Reading a nanobody interface with a RapZ domain protein

How does a binder grip a surface where acidic side chains and polar glutamines lie among leucines and prolines? Covering the nonpolar groups is favorable, but any polar group that loses its water needs a new partner. This is the problem facing a 125-residue nanobody whose target is a RapZ C-terminal domain-containing protein from Bacteroidota. All structures and outcomes here come from computation, and none has been measured.

The target sequence is: MHSKDTIESKNNLVVRIFSFSYKKGIPSDESGNGGGYIFDCRSTHNPGRYEPYKQLTGLDQPVIDFLENDGEILIFLEHVFALADVHVSRYMERGFTSLMFSFGCTGGQHRSVYSAQHLAEHLHKKFGIAVILEHREQGIRQTFAAQY

The starting nanobody is: EVQLVESGGGVVQPGGSLRLSCAASGFTVSEEIMYWYRQAAGIERELIASIDEDGNTSYVDSVKGRFTISRDNSENTMYLQMNSLRAEDTGLYYCAKRQKQIDPSTLTLRFGLYWGQGTLVTVSS

Predicted complex (target, then binder):
């Protein structure tokens, strides 16, 4: 009988994920614990340079199609997912209760929204943890309840 | 039940004009973002024009100045007026509407597209 088979990490972790505009500033960590990442999506191709996408967001299919056909943000997110997976896994083992990821681009509308949404869905699906997602420029908040 | 039915496609000579119609049912066309797409043989569908709830329009560069998207709210119908047609405009033309997709079990939030069947436009060389 191994004692570590009877000791389980708490599943109390809440991951908070934001999309934001660099014109309005980086979201602060209101938990007070710190930790996590701020990702600058401006290194990837900007659909907002093209008129058909200016009124749309990273939740709209035409923007999603552009980003996925272009491919730069997918390469970026592959690395983000790898970092996030390791971090979330260790935090769950250690019983930490707060972790924050923020994604920014100039307008907070396309690339940051796409990235934040996909990380939230990915982490919740993979780890079953609680995720609070906020698209700050769109005023959209989603809560992904913990799965036990 | 939501339906989108395109019509008005046909064969036209270069420099000619066609007007495509997208008759909508099951929703109000002026309350949604509506789109025209086209698909040439062997190529993925391409967004070409949109009209939003406020009537603001947008176009890709390849059709700007030649194509005009509009709607008639009394007929619940969207149109694409295509002028100065070129051989490169040959393809299948689809209308689409924005469709909010919320699935609490998968937690996928997306503003996806609901498609019509398409209408064929052939610009003869």

Numbering runs sequentially along each chain and follows no antibody scheme. Every substitution is in the binder, and each mutant is compared with the parent, meaning the best design so far.

Does the mutant with N56L and T57R in CDR2 bind better or worse than the parent? Far worse; predicted binding drops steeply. In the parent, N56 only grazes the target's Q55, as T57 does the target's E51. The mutant cannot be placed reliably on the target, and such light contacts do not explain the loss or tell us which substitution causes it.

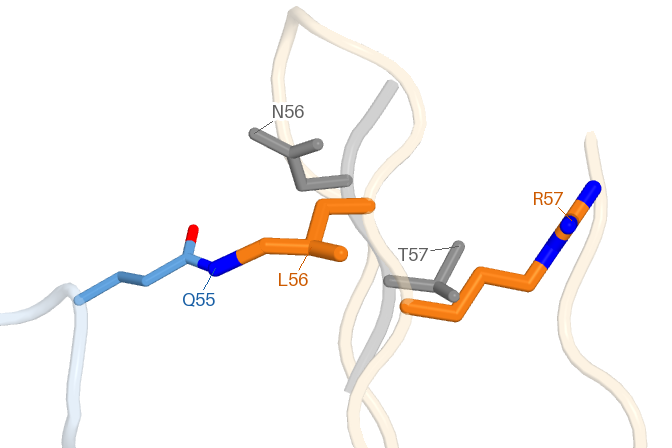
N56L and T57R are shown near the target's Q55, with old side chains in gray, new ones in orange and target residues in blue. Only one of the repeated predictions is pictured each time, with dashes for its possible hydrogen bonds; the text goes by what most predictions agree on, which may be fewer bonds.

Is F111I, in CDR3, a stronger binder? No, it is predicted to be much weaker. F111 makes backbone-to-backbone hydrogen bonds with the target's L59 and Q61 and rests against its L59 and D60. Isoleucine has the same backbone atoms yet yields no dependable complex, so the side chain may help hold that backbone in position.

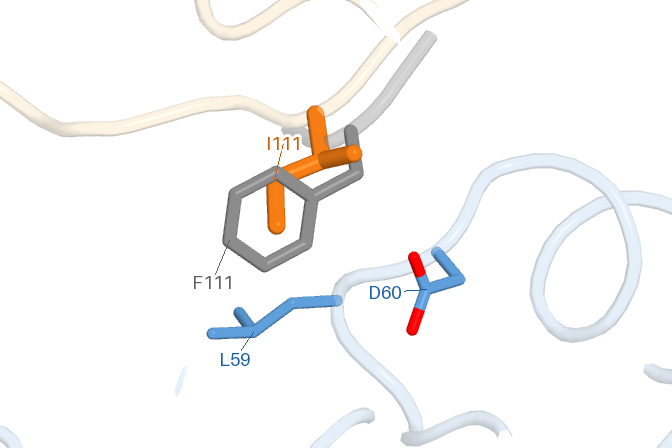
F111I is shown beside the target's L59 and D60.

Where does G112E belong: stronger, weaker or unchanged? Weaker, by prediction. This CDR3 glycine just brushes the target's Q61, and with glutamate the binding arrangement is uncertain. The loop may need glycine's flexibility, or the new charge may be unwelcome near the target's D60.

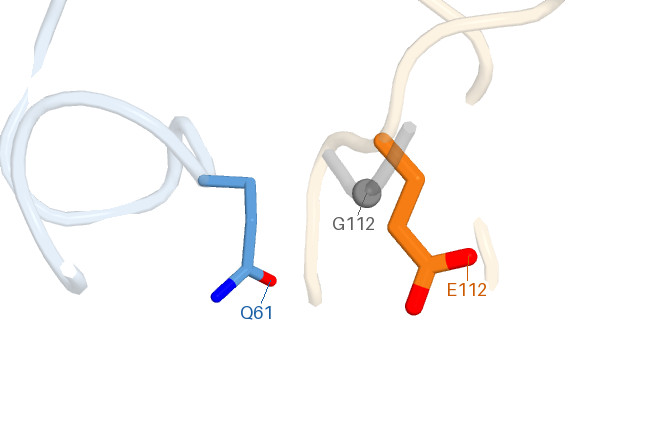
G112E is shown with the target's Q61.

Is I33M in CDR1 together with R98K in CDR3 an upgrade or a downgrade? A large predicted downgrade. The parent's I33 has only slight contact with the target's L56, while R98 forms a salt bridge with the target's D60. The mutant has no convincing fit. Lysine keeps the charge but lacks arginine's broad hydrogen-bonding end, which could matter, although the methionine may also be responsible.

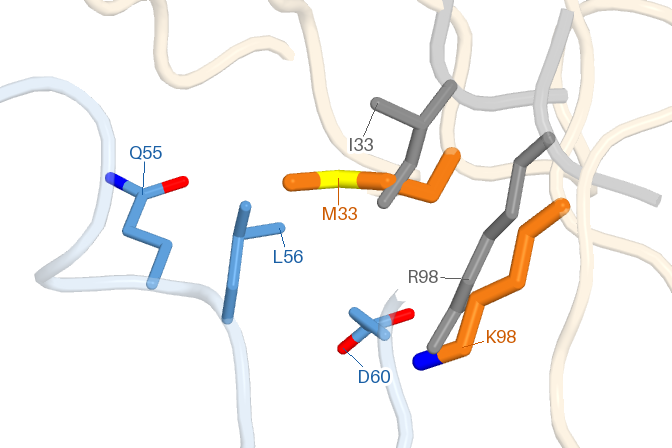
I33M and R98K are shown with the target's Q55, L56 and D60.

Would F111M improve binding or reduce it? Computed binding falls sharply. The parent's hydrogen bonds and packing around the target's L59 give way to an uncertain placement. Methionine is hydrophobic and flexible, so nonpolar character alone seems insufficient here.

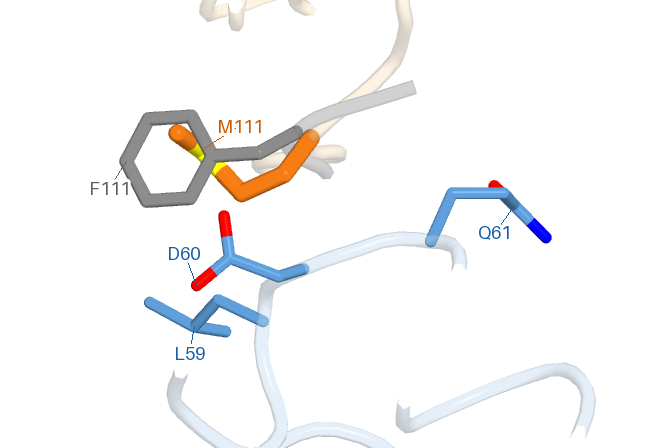
F111M is shown against the target's L59, D60 and Q61.

Does T108H, in CDR3, make a stronger binder? No, the modelled binder is weaker. T108 lightly touches the target's E121, and no trustworthy contacts emerge for histidine. Its ring may be too bulky for the space beside that target helix.

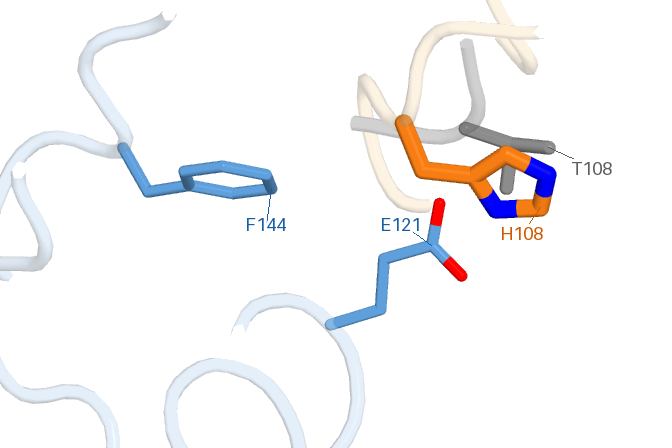
T108H is shown near the target's E121 and F144.

Should R98F count as a gain, a loss or no change? A large loss in predicted binding. Phenylalanine cannot reproduce arginine's salt bridge to the target's D60, and the mutant finds no clear position on the target. This suggests that the acidic side chain needs its positive partner.

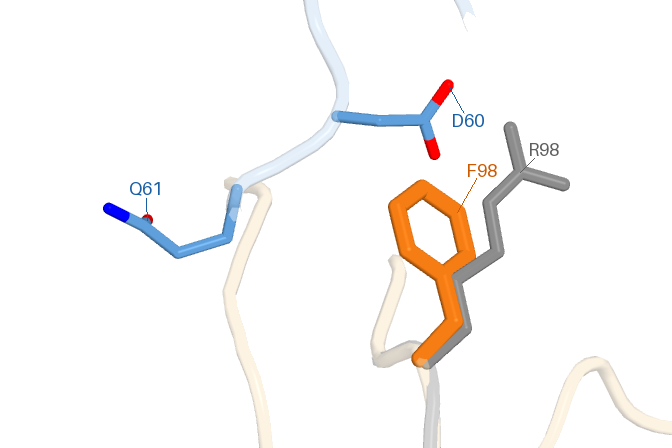
R98F is laid onto the parent's pose, beside the target's D60 and Q61.

Is F111V a step up or a step down? A long step down in expected affinity. Valine is short and branches close to the backbone, so it probably cannot cover the target's L59 and D60 as phenylalanine does. The mutant's structure is too uncertain to confirm this.

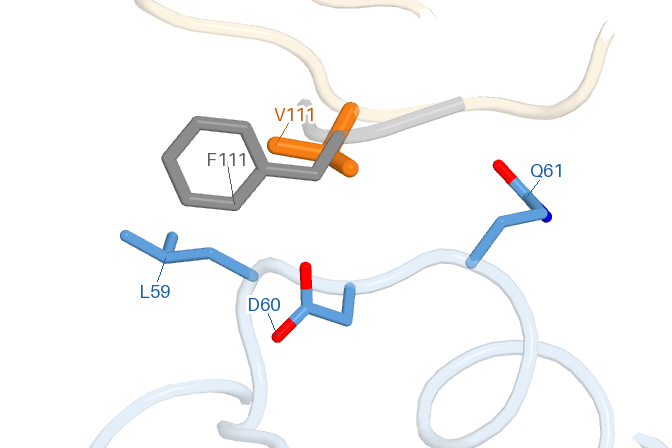
F111V is shown with the target's L59, D60 and Q61.

Does F111H bind better or worse? Much worse in the prediction, with no reliable complex. Histidine keeps a flat aromatic ring, but a smaller and more polar one. Packing against the target's L59 and D60 seems to call for phenylalanine's size, shape and hydrophobicity together.

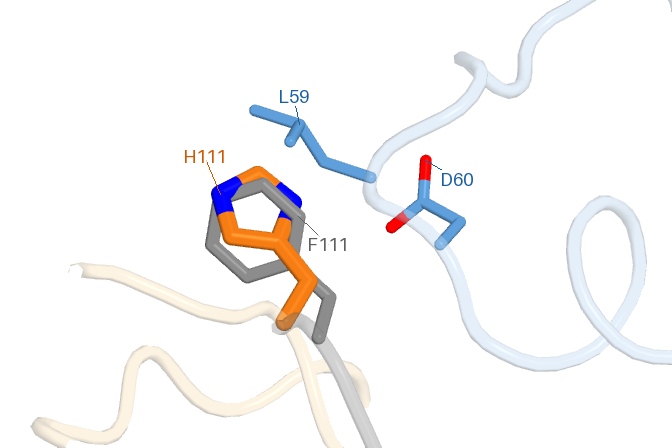
F111H is shown next to the target's L59 and D60.

Is a mutant combining Y35W in CDR1 with T108D a stronger binder? No, it is computed to be far weaker, and its placement is unresolved. Tryptophan enlarges a ring that lies against the target's P62, while aspartate brings negative charge to a position near the target's E121. Crowding and repulsion are both plausible, and this pair cannot separate them.

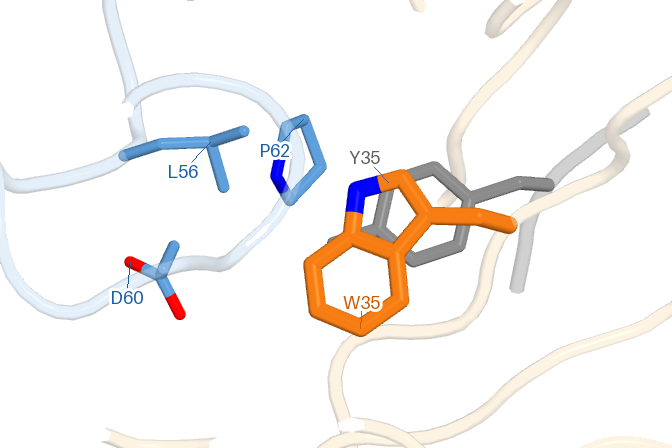
Y35W is shown among the target's L56, D60 and P62.

How would you sort T108S: stronger, weaker or the same? Much stronger, by prediction, and it becomes the parent. Where threonine scarcely reaches the target's E121, serine hydrogen bonds to the target's Q117 and E121 and nestles against its E121 and F144. Both side chains carry a hydroxyl, so losing threonine's methyl group probably lets that hydroxyl approach its partners.

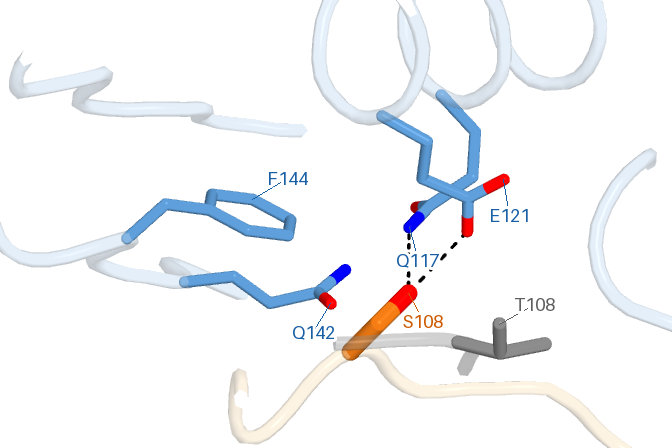
T108S is shown with the target's Q117, E121, Q142 and F144.

With S108 in place, is F111H an upgrade or a downgrade? A severe predicted downgrade. This parent still has the backbone hydrogen bonds from F111 to the target's L59 and Q61, and histidine again leaves no credible bound arrangement. The added bonds at binder position 108 apparently cannot make up for losing phenylalanine.

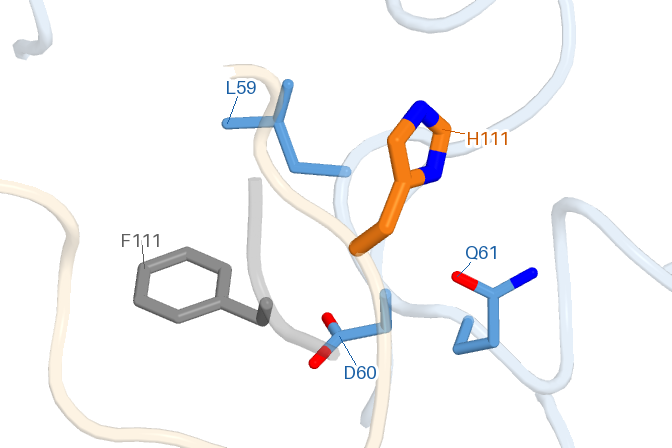
F111H is overlaid on the parent's pose, with the target's L59, D60 and Q61.

Would S108D bind better or worse than the parent? Far worse; modelled binding drops, and no dependable contacts replace serine's hydrogen bonds to the target's Q117 and E121. Charged aspartate cannot donate a side-chain hydrogen bond and would likely repel that glutamate. Taken with threonine and histidine, it points to a preference for a very small, neutral donor.

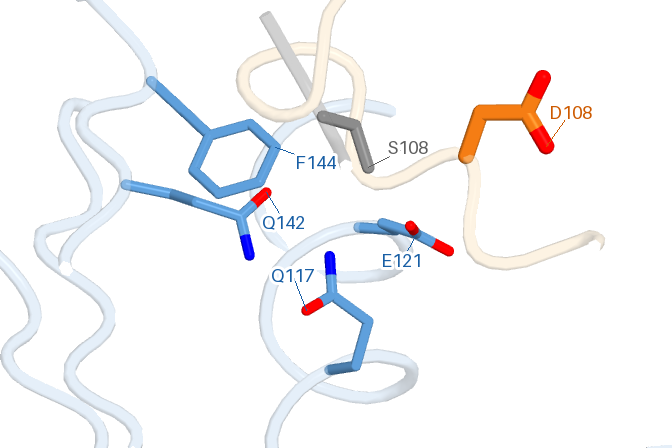
S108D is laid onto the parent's pose, near the target's Q117, E121, Q142 and F144.

Do S58G and Y59H, both in CDR2, give a stronger binder? Yes, a far stronger one in the prediction, and both join S108 in the parent. S58 sits against the target's E51, whereas glycine only skims its E51 and P52. The binder's H59 keeps the backbone hydrogen bond that tyrosine makes to E51. The gains appear elsewhere, as the binder's I33 and Y35 settle against the target's L56, and framework residue L47 meets the target's Y53. The pair may let the nanobody seat more closely, but neither substitution can be credited alone.

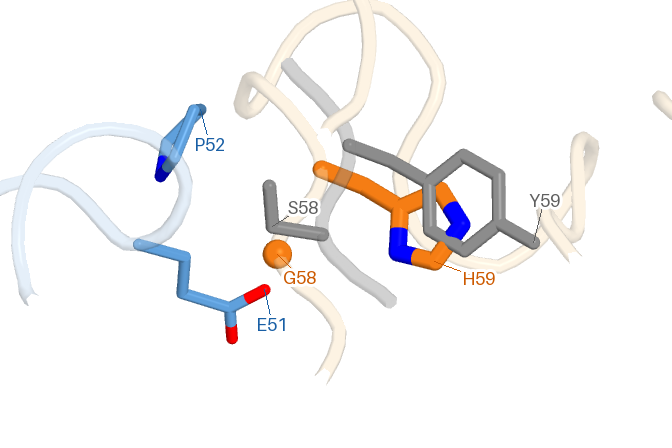
S58G and Y59H are shown beside the target's E51 and P52.

Is D52V, in CDR2, an upgrade or a downgrade? A predicted upgrade, and it is carried forward. Aspartate and valine both lie against the target's Q55, but valine may do so more cheaply because it has no charge to pull out of water. Farther off, the binder's T106 gains contact with the target's H124, and the binder's R110 trades a salt bridge with the target's E121 for packing against its I64. The local contact does not explain those shifts.

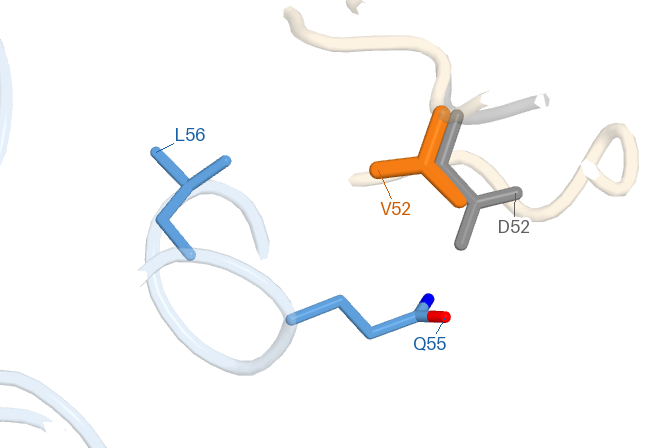
D52V is shown with the target's Q55 and L56.

The best design of the series carries D52V, S58G, Y59H and T108S. It is predicted to bind far better than the start, and its interface is modelled with confidence.

Its sequence is: EVQLVESGGGVVQPGGSLRLSCAASGFTVSEEIMYWYRQAAGIERELIASIVEDGNTGHVDSVKGRFTISRDNSENTMYLQMNSLRAEDTGLYYCAKRQKQIDPSTLSLRFGLYWGQGTLVTVSS

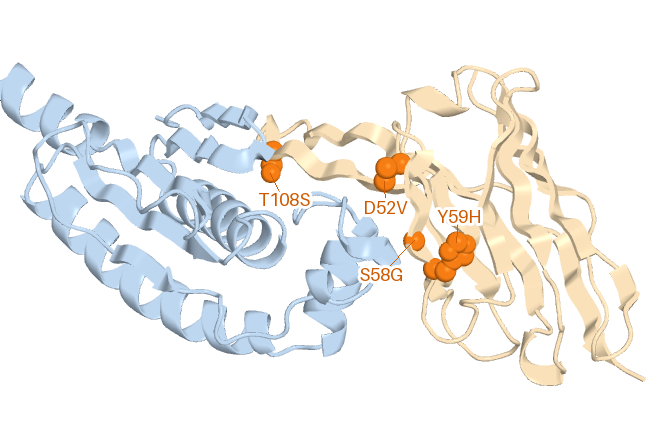
The final complex is shown with the target in pale blue, the binder in pale orange and side chains that differ from the start as orange spheres.

What, then, does this target want from a binder? In CDR3, the predictions favor phenylalanine at 111, with its backbone bonded to the target's L59 and Q61, arginine at 98 to pair with the target's D60, and serine at 108 to bond with the target's Q117 and E121. Alongside them, the binder's L109 makes a backbone hydrogen bond to the target's Q142, and its T106, R110 and L113 add packing.

Outside CDR3, the predictions favor nonpolar valine over aspartate at binder position 52, and G58 with H59 as a pair. In that arrangement the binder's I33, Y35 and L47 cover the target's L56, P62, P52 and Y53, while the binder's K64 forms a salt bridge with the target's E51.

The predictions argue against aliphatic residues, methionine or histidine at binder position 111, phenylalanine in place of the charge at 98, a bulky or acidic side chain at 108, and glutamate at 112. The combinations N56L with T57R, I33M with R98K, and Y35W with T108D are also disfavored, though only as pairs.